A minibinder for a Crp/Fnr family transcriptional regulator

The target was a Crp/Fnr family transcriptional regulator from Acidithiobacillus.

Target sequence: MERLRRTEIFSVWSDEDLSHLFKGARVLEMSVGQILFLEGDAATAFYFLLDGQVKLVTSAADGHEKIVDILQGGDLFAEAVAFLGYRYPVQAIAAMPSRVLEIPLTIFLVTLQQHQELMLQMLGRLSLRLRHLIMELRHLTVESADQRVVGYLLELCPSGNSPVSLLLPAKKAMIAARLGLTPETFSRVLKRLREEHLITVEKLKIYIHRPSALRQWAKEDR

Starting binder sequence: SRRKARTIRLFRQWDLIYRLALDLLRAVLEAEGGRADPDVARRFRRHARFAVEAGAEVDDLARQ

All structures and binding outcomes described here were predicted by computation, and none was measured in an experiment.

The first design carried the replacement A21L in helix 1 of the binder, and its predicted engagement with the target remained steady. A21 had only grazed the target's L123, L126 and L130. Leucine rested against L123 and L130, but the binder's V28 lost its contact with target L120, so gain and loss may have cancelled. The starting sequence remained the reference, the best design so far and the one on which each new replacement was made.

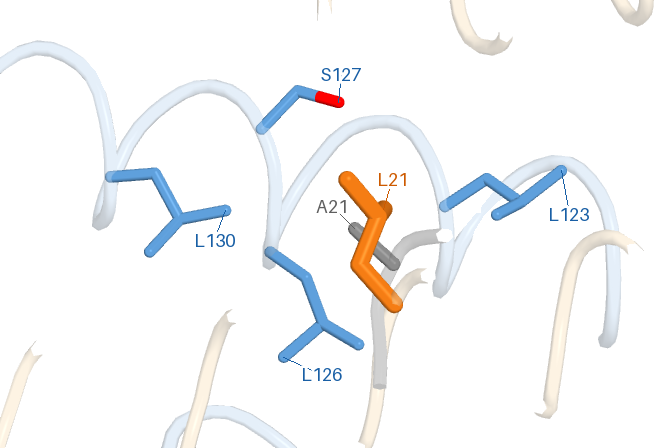
A21L near target L123, L126, S127 and L130, with the old side chain in gray, the new one in orange and target residues in blue. Here and below, any dashes link polar atoms that lie close in one sampled model; the text counts only contacts that most of the models share.

The F50E design, altered in helix 2, performed far worse than the reference in the predictions. The ring of F50 had lain against the target's S127, L130 and R131. The variant could not be placed on the target reliably, so its contacts were unknown. A reasonable inference is that glutamate gave up a broad nonpolar surface and put a charge where it would be costly to bury. F50 was retained.

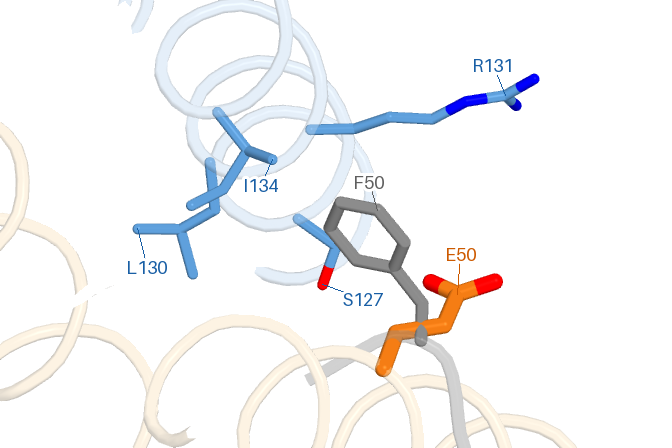
F50E with target S127, L130, R131 and I134.

With L16V, the binder was expected to hold the target about as avidly as the reference did. Valine touched target A80 from helix 1, as leucine had. Elsewhere, binder A21 settled against target L126, while binder Q64 lost a backbone hydrogen bond to target R148. The replacement was not kept.

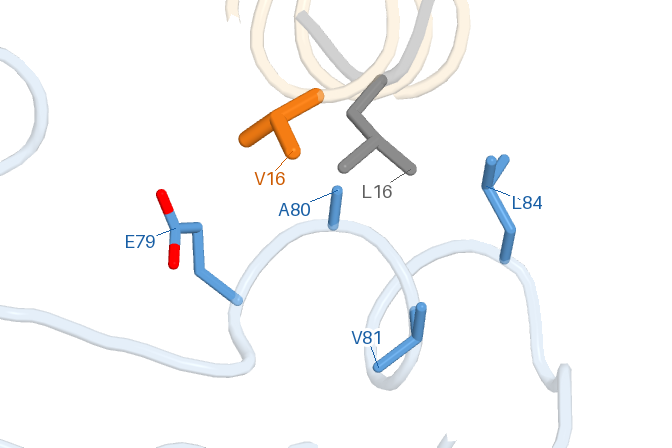
L16V with target E79, A80, V81 and L84.

Modelled engagement also persisted essentially unchanged with L16I. Isoleucine preserved the contact with target A80, although binder V28 parted from target M119 and the bond from binder Q64 to target R148 again disappeared. Position 16 seemed indifferent to the exact shape of its aliphatic side chain, and leucine stayed.

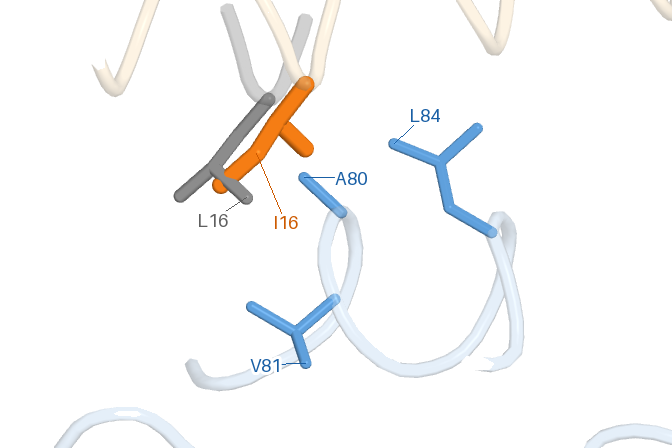
L16I with target A80, V81 and L84.

For L61V, the prediction was a large reduction in binding. L61, near the end of helix 2, had nestled against the target's L137, R138 and T141. Valine is shorter, branches close to the backbone and is less favorable in a helix, so it may have fitted this patch poorly. No dependable model of the complex emerged to check that idea, and the reference stood.

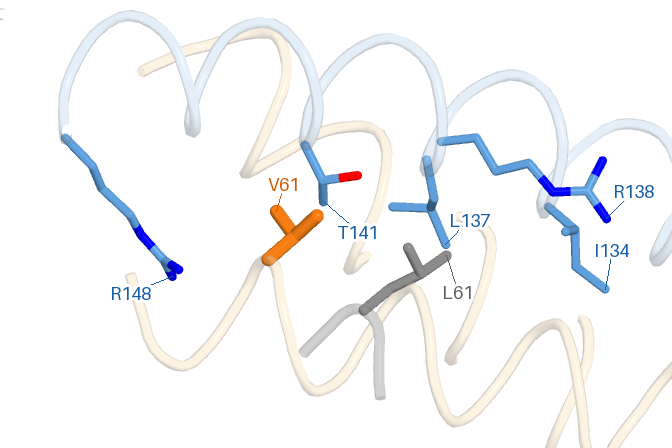
L61V laid onto the earlier design's pose, with target I134, L137, R138, T141 and R148.

Once L10Q was introduced into helix 1, the design became a tighter binder by prediction. L10 had leaned on target E136 and L137, whereas Q10 lay against L133, and the binder shifted on the target. Binder K4 now met target L137 and L140 and formed a hydrogen bond to T141. In exchange, binder R6 lost its salt bridge to target E136, and binder R3 and F11 ceased to lie against target E143 and L137, respectively. Glutamine showed no hydrogen bond of its own to the target, so the benefit probably came from the new seating as a whole. This design became the reference.

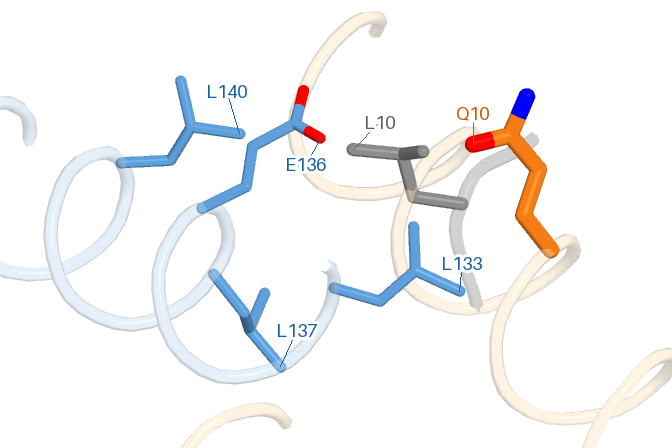
L10Q with target L133, E136, L137 and L140.

Adding D15A left the computed engagement steady. Aspartate and alanine alike only brushed target L130 from this helix 1 position, which suggested that the negative charge neither helped nor hindered much. D15 was left in place.

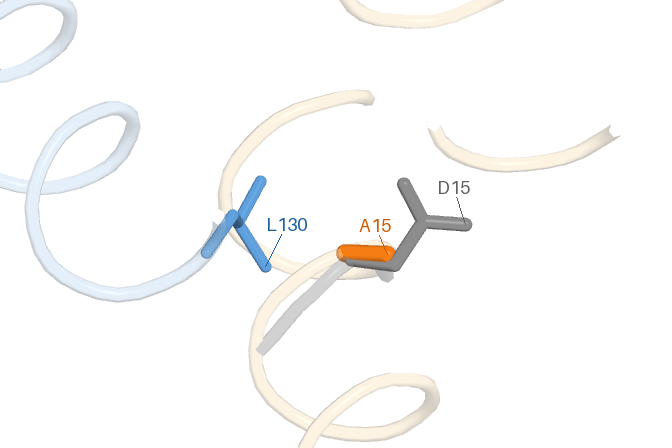
D15A with target L130.

The R43F design was predicted to perform on par with the reference. In helix 2, R43 had formed a salt bridge with target E117 and rested on L120. Phenylalanine gave up the bridge but covered both L120 and L123. Binder L25 and F50 gained contacts with target L123 and I134, respectively, while binder V28 and E32 let go of target Q116 and binder H47 left L123. Polar interactions were apparently traded for nonpolar ones of similar worth, and the replacement was set aside.

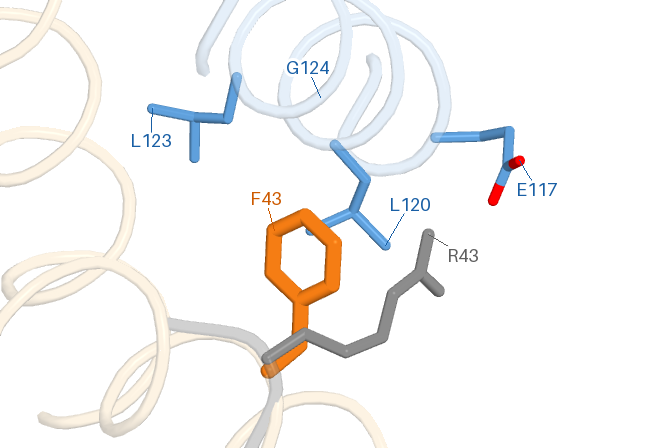
R43F with target E117, L120, L123 and G124.

The binder with V28Q was expected to bind about as avidly as the reference. V28, late in helix 1, had sat against target Q116 and M119. Glutamine instead made hydrogen bonds to Q116 and to the backbone of target Q113, while binder L24 lost touch with target L112. Polar groups must shed water to pair with each other, which may explain why the new bonds brought no net gain. Valine stayed.

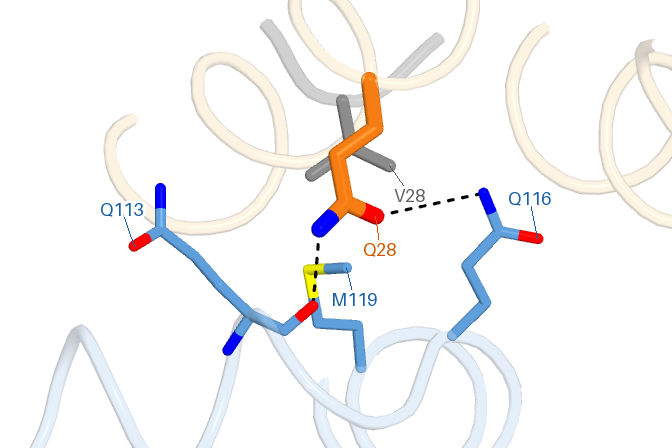
V28Q with target Q113, Q116 and M119.

Predicted engagement was much the same after R63G. At the end of helix 2, R63 had only skimmed target G180, and glycine made no lasting contact. There was evidently little to lose by removing this side chain, and the reference was unchanged.

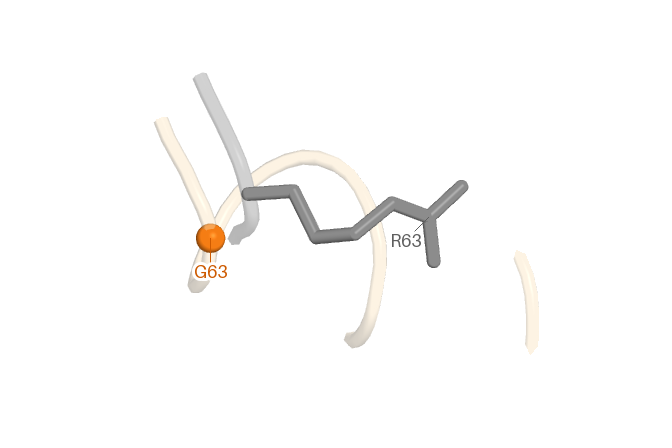
R63G, with no target residue close enough to be drawn.

For Q64M, at the binder's C terminus, the prediction was no appreciable effect on binding. Methionine kept the contact with target T141 and the backbone hydrogen bond to target R148, but lacked glutamine's hydrogen bond to target T185. That bond therefore appeared dispensable, as bonds at a mobile chain end often are. The replacement was not carried forward.

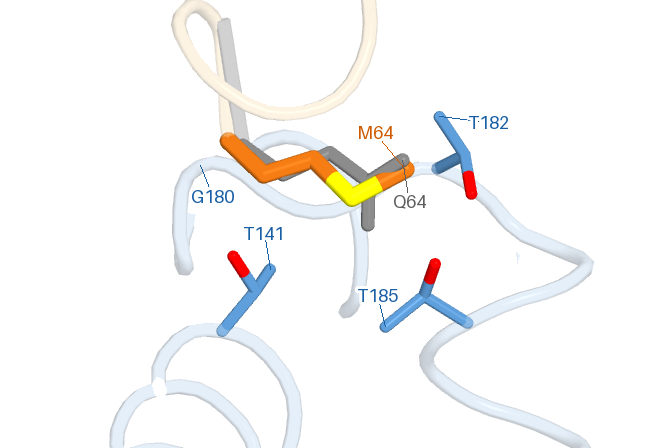
Q64M with target T141, G180, T182 and T185.

With R3K near the start of helix 1, the modelled binder became neither tighter nor weaker. Lysine lay against target L140 just as arginine had. Both offer a run of methylene groups ending in a positive charge, a likely reason that they were interchangeable. R3 remained.

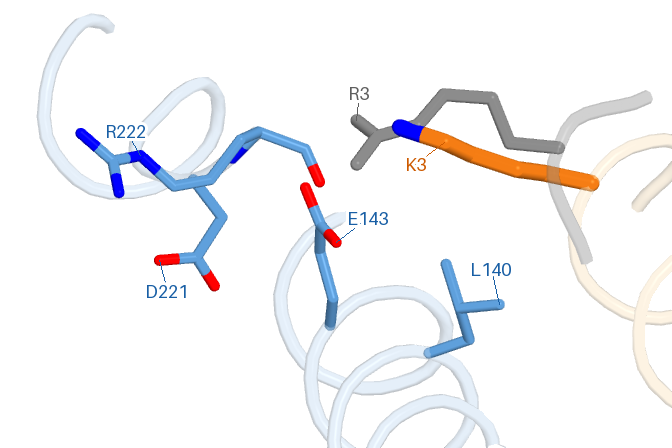
R3K with target L140, E143, D221 and R222.

The E57D design's engagement was likewise computed to hold steady. From helix 2, E57 had touched target I134 and formed a salt bridge with target R138. The shorter aspartate kept the bridge but no longer reached I134. Binder L20 also gained a contact with target L84, and binder T7 lost its hydrogen bond to target E136. Either acid seemed able to serve opposite R138, and glutamate was retained.

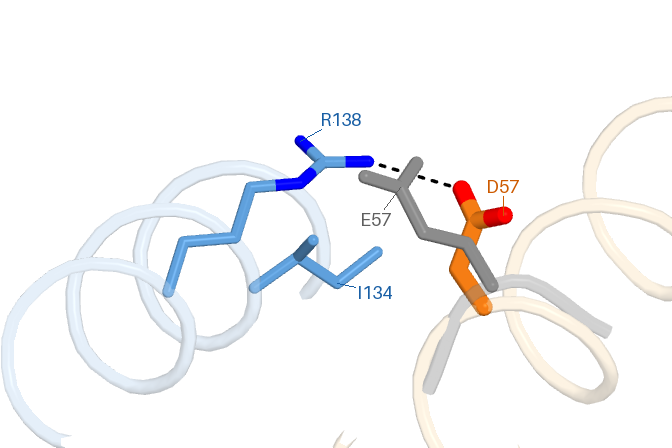
E57D with target I134 and R138.

Against the target, the R3W design performed about as well as the reference in the predictions. Tryptophan took over arginine's contact with target L140, while the hydrogen bond between binder T7 and target E136 was lost. Since arginine, lysine and tryptophan all fared alike, position 3 did not appear to need a charge. The reference again stood.

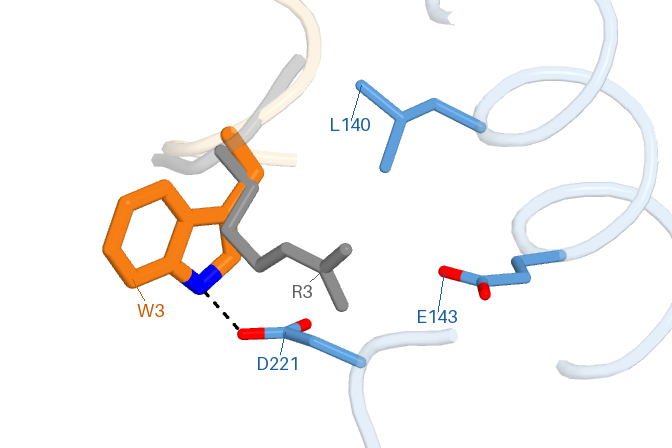
R3W with target L140, E143 and D221.

The binder with R63A was expected to bind as avidly as the reference, or nearly so. Arginine's glancing approach to target G180 gave way to no persistent contact. Alanine favors a helix much more than glycine does, yet neither made a clear difference, so helical preference seemed unimportant this close to the terminus. R63 was kept.

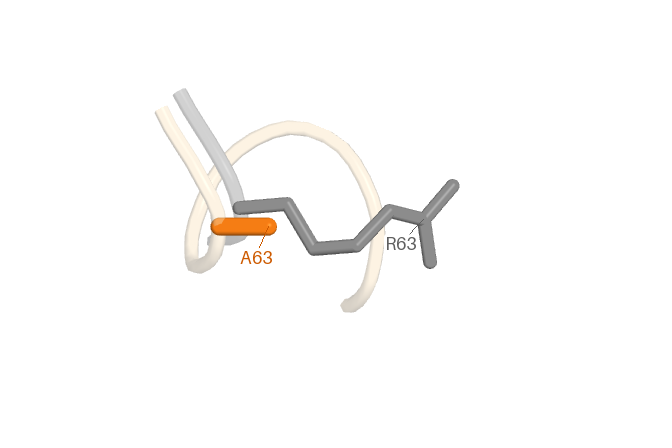
R63A, with no target residue near enough to be shown.

Computed engagement persisted at about the same level with L61N. Leucine had touched target L137, R138 and T141, whereas asparagine stayed against L137 and formed a hydrogen bond to T141. Binder K4 lost its own bond to T141 and its contact with target L140, and binder F50 took the place of binder E57 against target I134. Asparagine branches at the same carbon as leucine, so shape and the new bond may explain why it was tolerated when valine was not. Valine, however, had been tested before the binder shifted, which made the comparison uncertain. Leucine stayed.

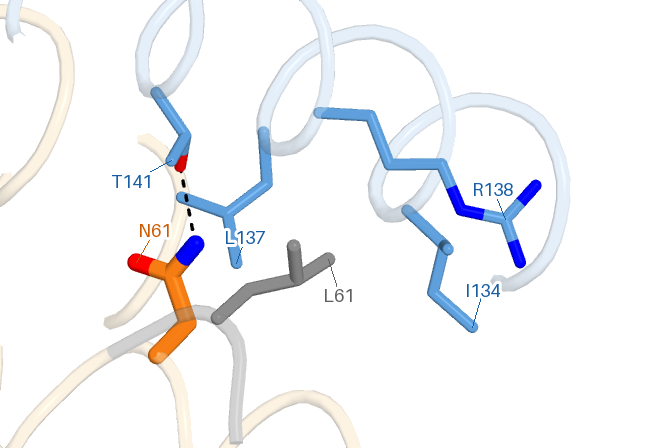
L61N with target I134, L137, R138 and T141.

Once A21L was introduced again, now alongside Q10, the design became a tighter predicted binder. Alanine had touched target L123, and leucine reached M122 as well. Binder L25 gained a contact with target Q116, while binder E57 lost one with target I134. The same replacement had made no clear difference in the starting sequence, so the shift that accompanied L10Q had probably brought position 21 opposite a nonpolar space that leucine could fill. The L10Q+A21L design became the reference.

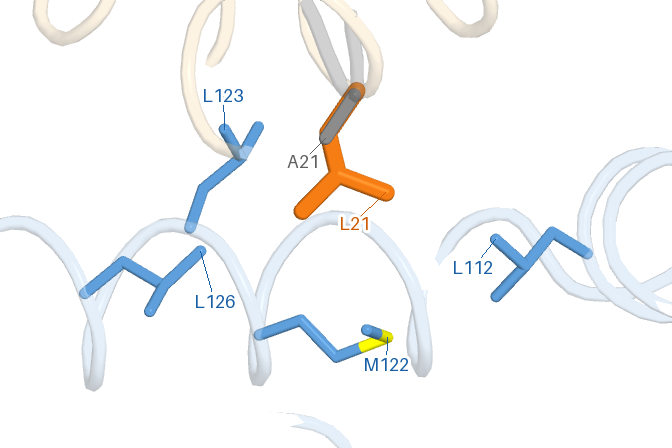
A21L with target L112, M122, L123 and L126.

With L20G in helix 1, predicted engagement intensified. L20 had pressed against target F83, which glycine scarcely reached, but binder I17 gained a contact with target E79 and binder L21 gained one with target M119. Glycine ordinarily costs both packing and helix stability. Here the leucine may have acted as a spacer, and its removal may have let the neighboring side chains settle closer. The replacement was kept.

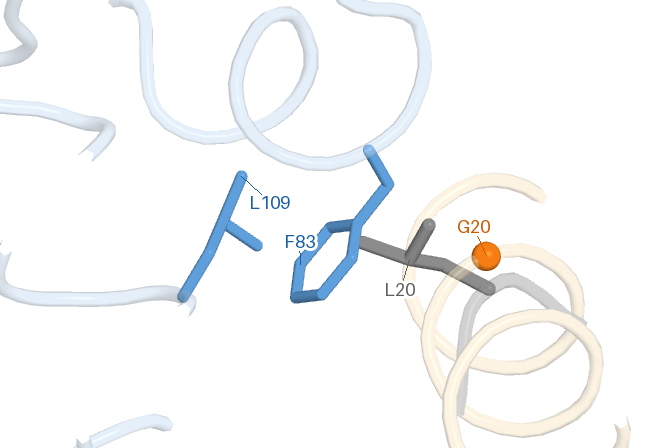
L20G with target F83 and L109.

The best design overall was thus L10Q+L20G+A21L. It was predicted to bind far better than the starting sequence, and its interface was modelled with confidence.

Final binder sequence: SRRKARTIRQFRQWDLIYRGLLDLLRAVLEAEGGRADPDVARRFRRHARFAVEAGAEVDDLARQ

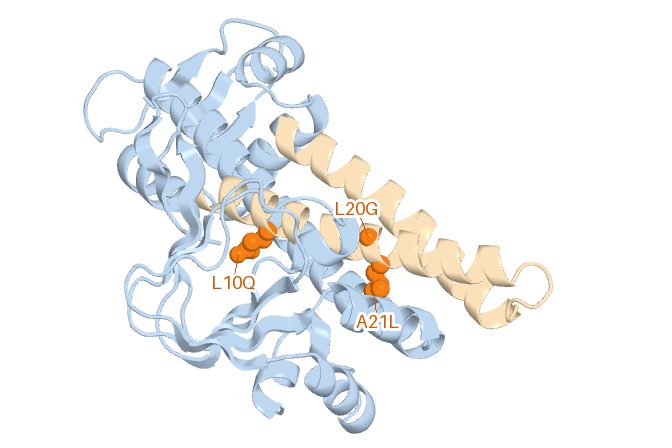
The whole final complex, with the target in pale blue, the binder in pale orange and the side chains that differ from the start as orange spheres.

Taken together, the predictions favored a binder that covered the target's nonpolar helical surface from M119 to L140 with aromatic and aliphatic side chains. In the final model, binder F11 lay on target L130, L133 and I134, binder W14 on target E8, I9, L126 and R129, and binder Y18 on target L123, L126, S127 and L130. Binder I17, L24 and L25 extended this face, although none of these positions was varied. Among the binder positions that were, the preferences were glutamine at 10, leucine at 21 once that glutamine was present, and glycine over leucine at 20 once both were in place. Helix 2 was best served by phenylalanine at 50 and by leucine, or the similarly branched asparagine, at 61.

The predictions argued most strongly against glutamate at binder position 50 and valine at 61, both tested in the starting sequence. Position 16 accepted each aliphatic residue tried, position 57 accepted either acid opposite target R138, and the replacements at 3, 15, 28, 43, 63 and 64 mattered little. New hydrogen bonds at the rim were not enough to improve predicted binding. What this target appeared to reward was a well-seated helix 1, with bulk where there was room beside its M122 and L123 and little bulk at binder position 20, opposite its F83.